The target is a phosphopantetheine binding protein from Actinomycetes.

Target sequence: MQPRTVDDVPTVIAQEMGRVLSGDPLDLHRDFFLAGGDSVRAVELITRLGERFSDGTEEASARLCSALLLAVFEDATPEALAAVVREHL

Starting binder sequence: SEEFLEYMKKLKERMVEAAKNGDRELFRKLRREVLENAEEYKEKHKDDISAEVRRKLNKIAFFAHALEYALESGEEGDELLEKLFERADRIL

Backbone model:
């Protein structure tokens, strides 16, 4: 997996959200749960993002997944999750 | 839907208290009740539930999953658990 630029992260997350919901990429400010997400799909999303944005080490993936859990709880938009991912790059 | 959300808020509060006390058996029981009641309500009212109520129920269910993950992670879950406790009052 290659490092991603800061500018790509929200777009990638929006695409993953769309994929999990079997739909189009989300608008960058749209809440995952308002778009039809549920708790099971939120867990799936976090797993995908952890695999996509970690450097493949188990420790880095676990730290990112924990941070994403908190972010999804508070503000489940592509933009908000991108901020968390960027802090872990 | 206001009465149900108040019920869910109280159930969440009991779930969080069980987690804080280390009562894993009670936590797992209350977590199951949170998840089952949220799903039952969403299914029963799927034709007239508002998006905001659905979002709230999905977020409380997600919170229940996050608490279990943190509790099952041993010491490495302690930081996450503390942060979840700090944020618990933002649900409902």

All structures here are computer models, and every effect on binding is predicted from them rather than measured.

The first variant makes the swap A61G in the binder's third helix, where Ala61 only grazes the target's Ser39. Introduced into the starting design, it produces a predicted gain in binding and is kept. Gly61 is just as peripheral, but the binder's His65, a turn away, now rests against target Ser39 and Val43. Removing the methyl group may let the helix settle closer.

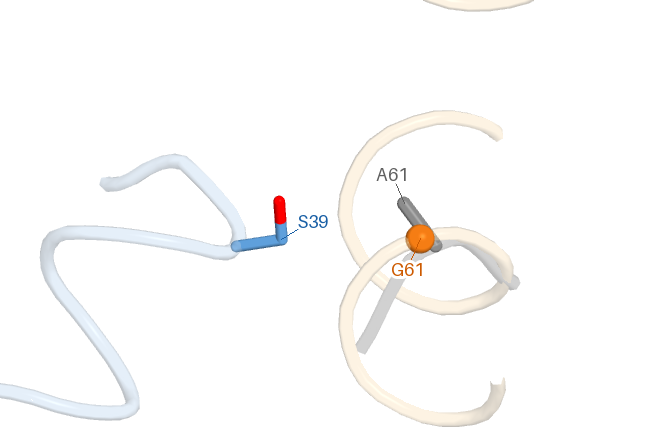
A61G beside target Ser39, with the old side chain in gray, the new residue in orange and the target in blue. Each close-up shows one of several predicted models, with close polar atoms joined by dashes; some don't hold up in repeat predictions, and the text doesn't count them.

F63M+A66P+R90M changes the binder's Phe63, which lies against target Phe73, its Ala66, which skims target Leu69, and its Arg90, which forms a salt bridge from helix 4 to target Glu74. After these swaps, the binder is predicted to hold on far more loosely than the best design so far. No reliable bound arrangement emerges. Proline tends to disrupt helices and is a natural suspect, but its effect is not isolated.

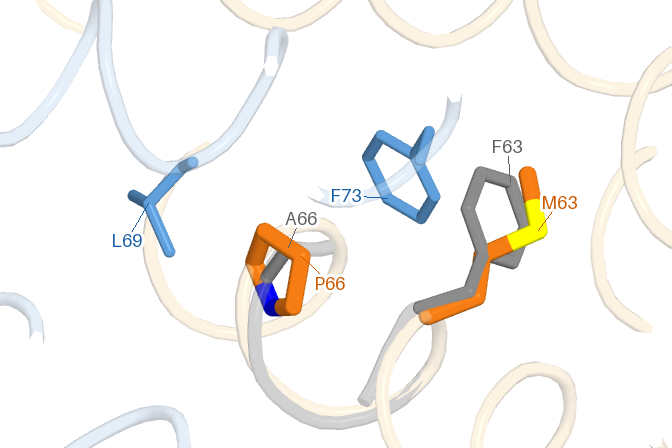
A66P and F63M with target Leu69 and Phe73.

In F62L+L80W+R90Q, the binder's Phe62 starts out spanning target Phe33, Ser39, Ala42, Val43, Ile46, Leu69, Val72 and Phe73. Its Leu80 meets target Leu70, and its Arg90 pairs with target Glu74. It would seem that these swaps leave predicted affinity much lower. Leu62 reaches only part of the old patch, Trp80 adds target Ser66, and Gln90 gives up the salt bridge. Altered packing and the lost charge pair may both contribute.

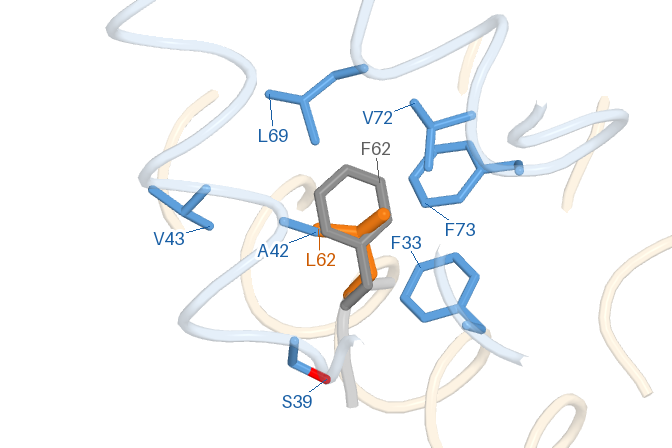
F62L among target residues including Phe33, Ala42, Leu69 and Phe73.

F62R+F63A+L80R replaces the binder's Phe62 on that same patch, its Phe63 against target Phe73 and its Leu80 against target Leu70. The modelled interface is plausibly far less stable. The binder cannot be placed with confidence, so its new contacts are unknown. Bringing charges onto a largely nonpolar surface while removing a ring is probably costly.

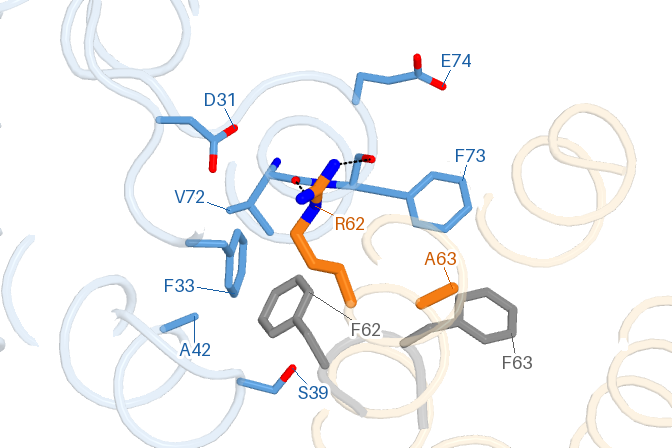
F62R and F63A with target residues including Phe33, Val72 and Phe73.

A66E alters only the binder's Ala66, at the edge of target Leu69. Introduced into the best design so far, it produces a large predicted loss in binding. Glu66 presses against that leucine, while binder Phe62 loses target Ile46 and Phe73, and binder Leu84 loses target Leu70. A longer, charged side chain seems to suit this nonpolar spot poorly and may push the surfaces apart.

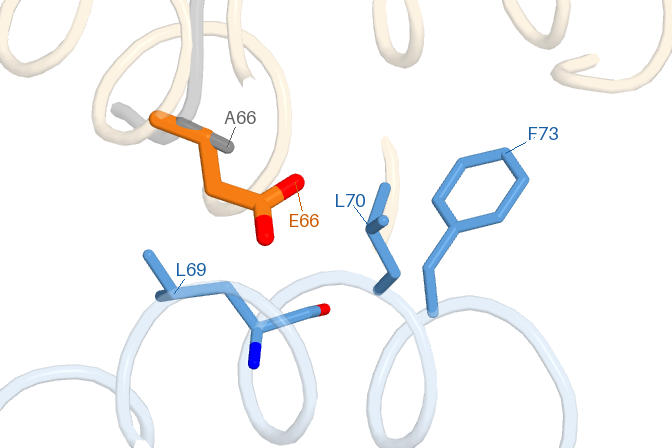
A66E near target Leu69, Leu70 and Phe73.

F62I exchanges the binder's wide-reaching Phe62, set between target Phe33, Leu69 and Phe73, for a branched aliphatic residue. After the swap, the binder is expected to grip much more loosely than the best design so far. Ile62 misses target Val43, Ile46 and Leu69, and the binder's Lys59 and Leu84 lose contacts too. The cost may lie in how this version of the binder seats itself, and need not reflect side-chain size alone.

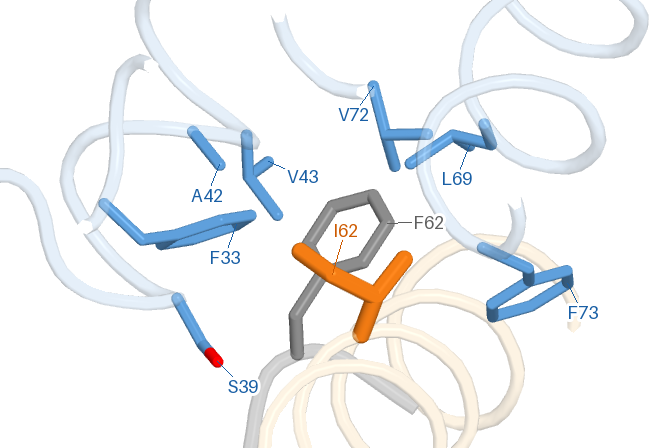
F62I with target residues including Phe33, Val43, Leu69 and Phe73.

A51E+R87Y involves binder Ala51, just within reach of target Leu34, and binder Arg87, which lies along target Phe73 and forms a salt bridge with Glu74. The pair appears to leave computed affinity lower. Glu51 stays marginal, while Tyr87 touches target Leu70, Phe73 and Glu74 and hydrogen-bonds to the glutamate. A neutral hydrogen bond may not repay the lost charge pair, although A51E could share the blame.

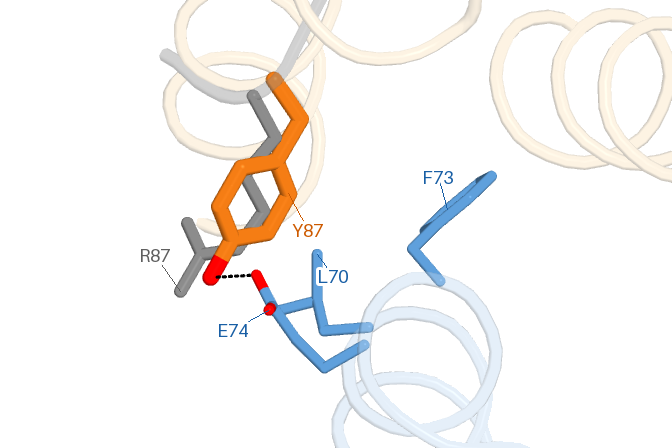
R87Y alongside target Leu70, Phe73 and Glu74.

K59L acts on helix 3, where the binder's Lys59 touches target Phe33 and Phe73 and hydrogen-bonds to the latter's backbone. The predicted interface is plausibly more stable, and the swap joins A61G. Leu59 gives up the hydrogen bond but keeps both rings, and binder Leu84 now reaches target Phe73. Leucine probably suits these aromatic neighbours because it covers them without drawing a charge out of water.

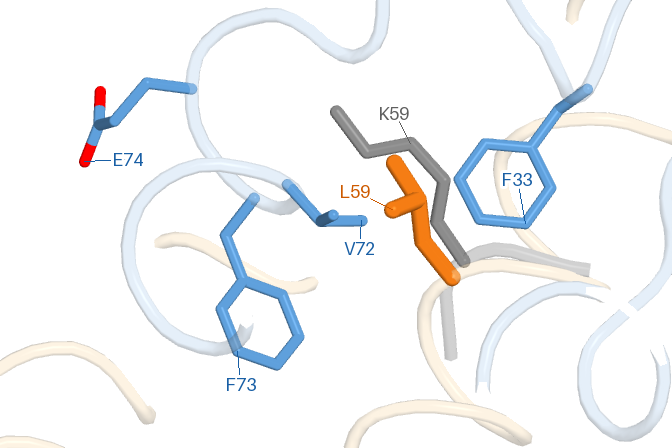
K59L with target Phe33, Val72, Phe73 and Glu74.

F62V+Y69F shrinks the binder's Phe62, still spread from target Ser39 to Phe73, and removes the hydroxyl from its Tyr69, which leans on target Leu69. Added to the best design so far, the pair produces a predicted gain in binding, and both swaps are carried forward. Val62 touches target Phe33, Ser39 and Phe73, Phe69 stays on target Leu69, and binder Arg54 gains a hydrogen bond to the backbone of target Phe33.

The contacts do not readily explain why this differs from F62I. Valine may fit better beside the new Leu59, or the less polar Phe69 may outweigh a cost at position 62.

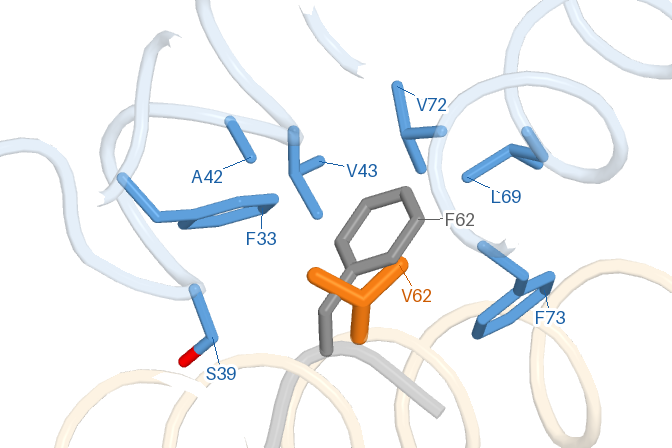
F62V facing target residues including Phe33, Ser39 and Phe73.

A66Y+L80Q changes binder Ala66, now snug against target Leu69, and binder Leu80, which covers target Ser66 and Leu70. After these swaps, the modelled binder holds on far more loosely than the best design so far. Tyr66 hydrogen-bonds to target Ser66, but Gln80 hardly engages, and the binder's Val62 and Phe69 lose target Phe73 and Leu69, respectively. Crowding at 66 and weaker nonpolar contact at 80 are both reasonable explanations.

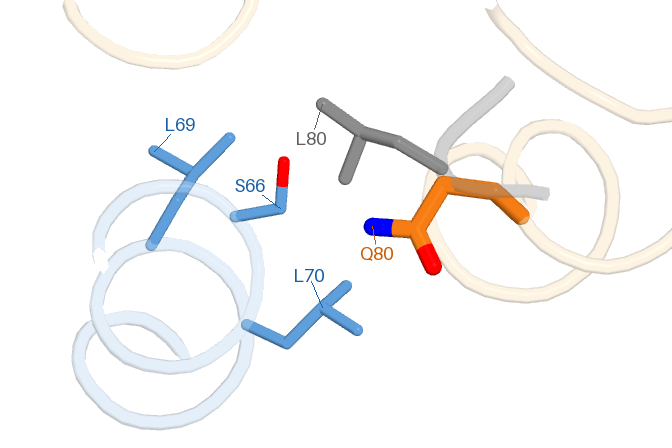
L80Q near target Ser66, Leu69 and Leu70.

F63M, now on its own, replaces the binder ring that sits against target Phe73. It would seem to leave predicted affinity where it was, and is not adopted. Met63 meets the same partner, which suggests that a flexible nonpolar chain can stand in for the ring. It also points toward the other swaps as the trouble in F63M+A66P+R90M.

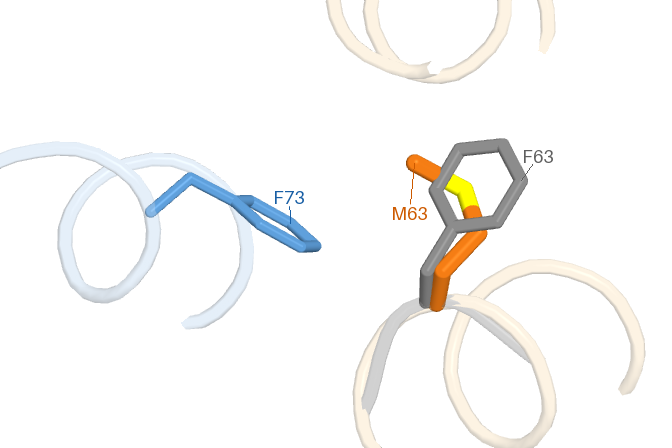
F63M next to target Phe73.

F63L changes the same contact between binder Phe63 and target Phe73. The computed interface is plausibly as stable as before, and Phe63 stays. Leu63 also maintains the contact, so nonpolar bulk appears to be enough here, whether aromatic or not.

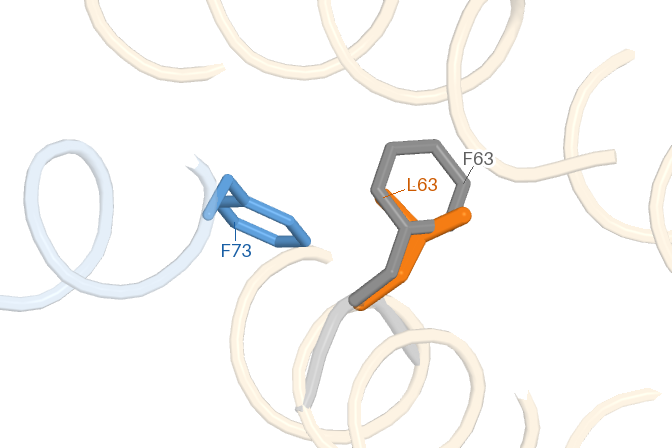
F63L next to target Phe73.

I91H lies near the end of helix 4, where the binder's Ile91 touches target Phe73. Introduced into the best design so far, it produces a gain in predicted binding and is retained. His91 keeps that contact and adds a hydrogen bond to target Glu74. A ring with polar nitrogens likely suits this boundary between an aromatic residue and an acidic one.

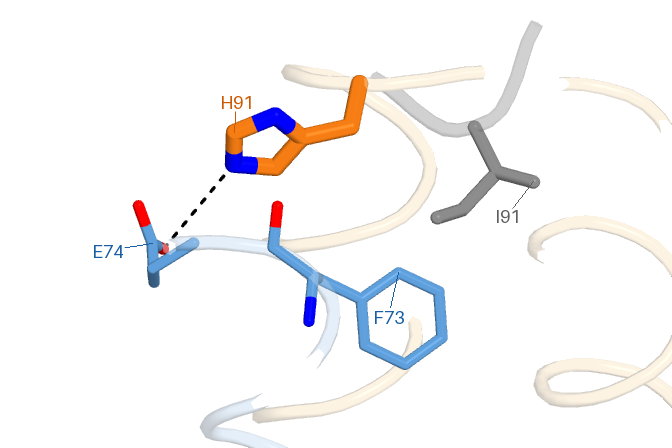
I91H with target Phe73 and Glu74.

L84N+R87V affects binder Leu84, on target Leu70, and binder Arg87, which crosses target Leu70 and Phe73 and pairs with Glu74. With both swaps, the binder is predicted to hold the target much more loosely than the best design so far. Asn84 scarcely reaches the leucine, and Val87 retains only target Phe73. Helix 4 probably suffers from losing nonpolar cover and a salt bridge together.

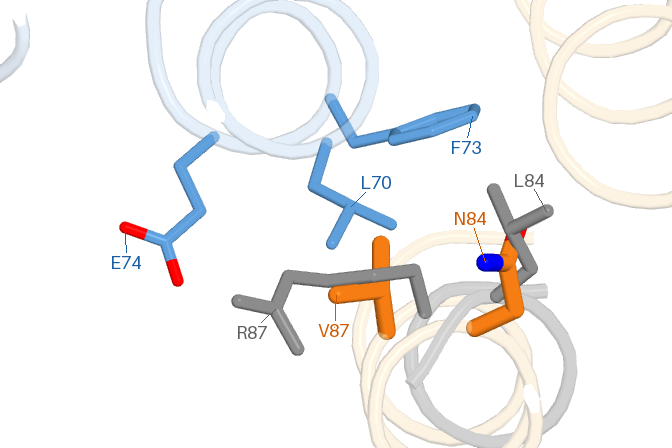
L84N and R87V opposite target Leu70, Phe73 and Glu74.

D48S falls in a binder loop, where Asp48 has no lasting contact with the target. It seems to leave expected affinity unchanged and is not kept. Ser48 is equally uninvolved, presumably because the loop lies too far from the interface to matter.

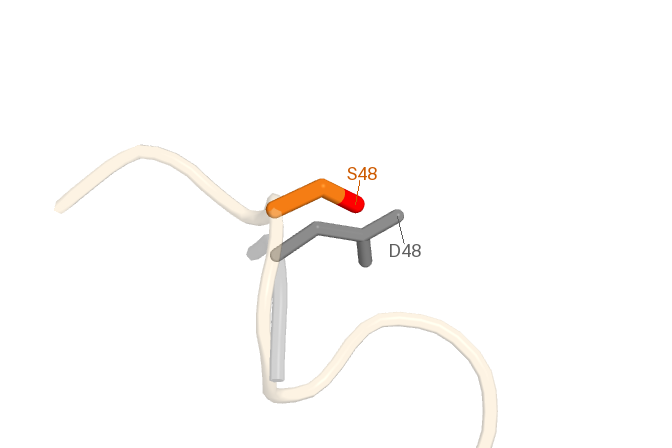
D48S, with no target residue near enough to be drawn.

K42Y+A66M combines a swap at binder Lys42, which brushes target Asp38 from helix 2, with one at binder Ala66, against target Leu69. The modelled interface is plausibly much less stable. Tyr42 finds no consistent partner. Met66 extends to target Leu70, but the binder's Arg55 and Leu59 both come away from target Phe33. Although K42Y may contribute, charged, aromatic and nonpolar replacements at 66 have now all accompanied large losses, suggesting a shortage of room.

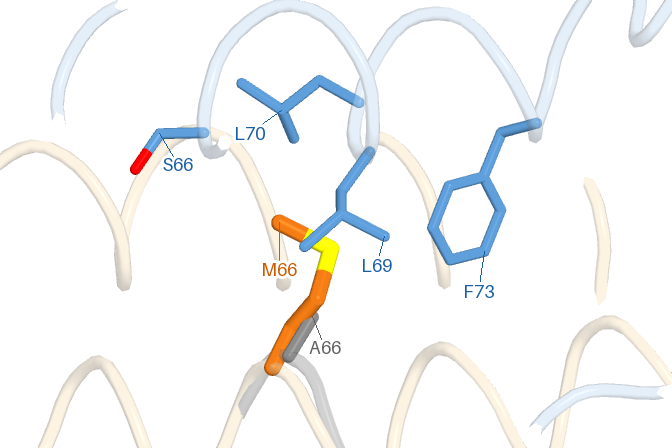
A66M among target Ser66, Leu69, Leu70 and Phe73.

H65Y enlarges the binder ring that rests on target Ser39 and Val43. In the best design so far, it produces no net change in predicted binding, so His65 remains. Tyr65 adds target Val40, and binder Phe69 reaches target Ala62. These extra contacts bring no evident benefit, perhaps because they lie at the rim of the interface.

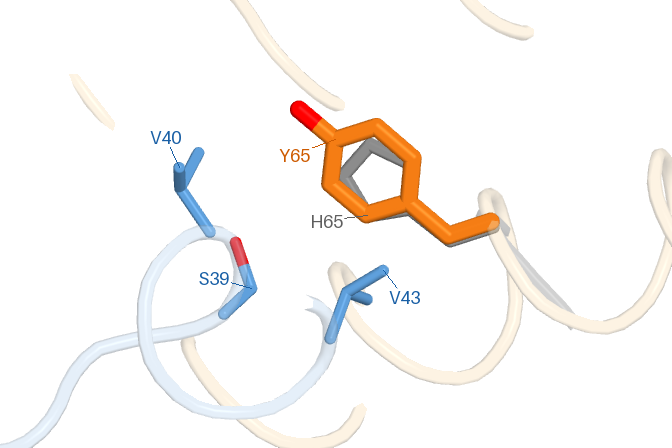
H65Y beside target Ser39, Val40 and Val43.

L26E+R55K+S73M changes the binder's Leu26 in helix 2 and Ser73 in helix 3, neither in regular contact with the target, and its Arg55, which pairs with target Asp31 and touches Phe33. After these swaps, the binder is predicted to hold on more tightly than the best design so far, and all are kept. Lys55 preserves the salt bridge and the ring contact, Glu26 stays off the interface, Met73 grazes target Ser66, and binder Phe69 gains target Ala62. Such small changes do not clearly explain the gain or single out one swap.

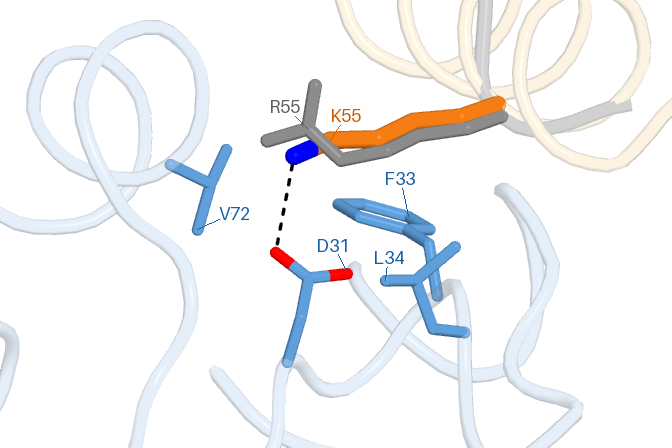
R55K with target Asp31, Phe33, Leu34 and Val72.

L59F puts a ring in place of the binder's Leu59, which bridges target Phe33 and Phe73. It would seem that this leaves computed affinity far lower. Phe59 keeps only Phe73, binder Lys55 loses target Asp31 and Phe33, and binder Arg54 loses its hydrogen bond to the backbone of target Gly37. The larger, rigid side chain probably displaces this stretch of helix 3.

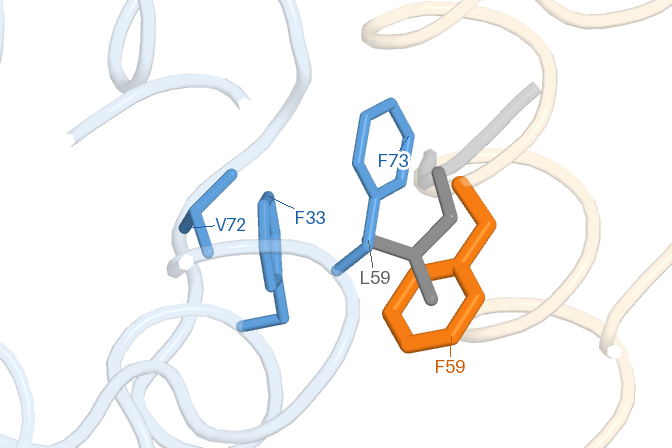
L59F with target Phe33, Val72 and Phe73.

The best design overall carries L26E+R55K+K59L+A61G+F62V+Y69F+S73M+I91H. It is predicted to bind far better than the starting design, and its interface is modelled with confidence.

Final binder sequence: SEEFLEYMKKLKERMVEAAKNGDREEFRKLRREVLENAEEYKEKHKDDISAEVRKKLNLIGVFAHALEFALEMGEEGDELLEKLFERADRHL

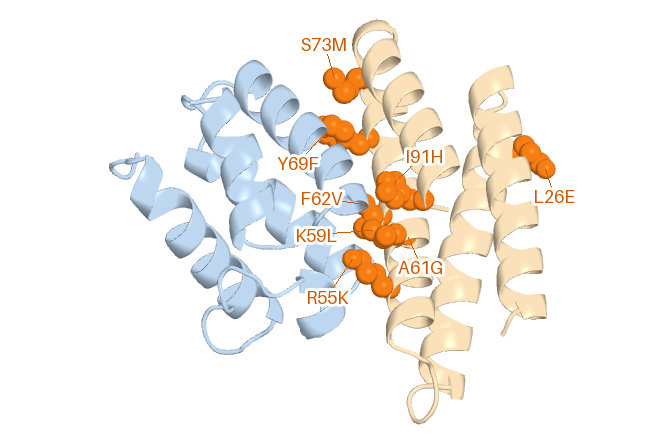
The whole final complex, with the target in pale blue, the binder in pale orange and the side chains that differ from the start as orange spheres.

The predictions favor a binder that covers the target's Phe33, Leu69, Leu70 and Phe73 with well-fitted nonpolar side chains from helices 3 and 4. On the binder, that means leucine at 59, phenylalanine, leucine or methionine at 63, and the original leucines at 80 and 84. Valine at 62 and phenylalanine at 69 are supported as a pair. Small residues fare best at 61 and 66, glycine and alanine respectively, while 65 accepts histidine or tyrosine.

Around that core, the models favor polar partners: a positive residue at binder position 55 for target Asp31, binder Arg54 and Asn58 for the target backbone around Gly37, and binder Arg87, Arg90 and His91 for target Glu74. They argue against proline or bulk at 66, phenylalanine at 59, charge at 62, and combinations that strip helix 4 of its leucines or salt bridges. Even a nonpolar swap at 62 can be costly, as isoleucine shows. A new contact is expected to help most when the neighbouring side chains can stay seated on the target.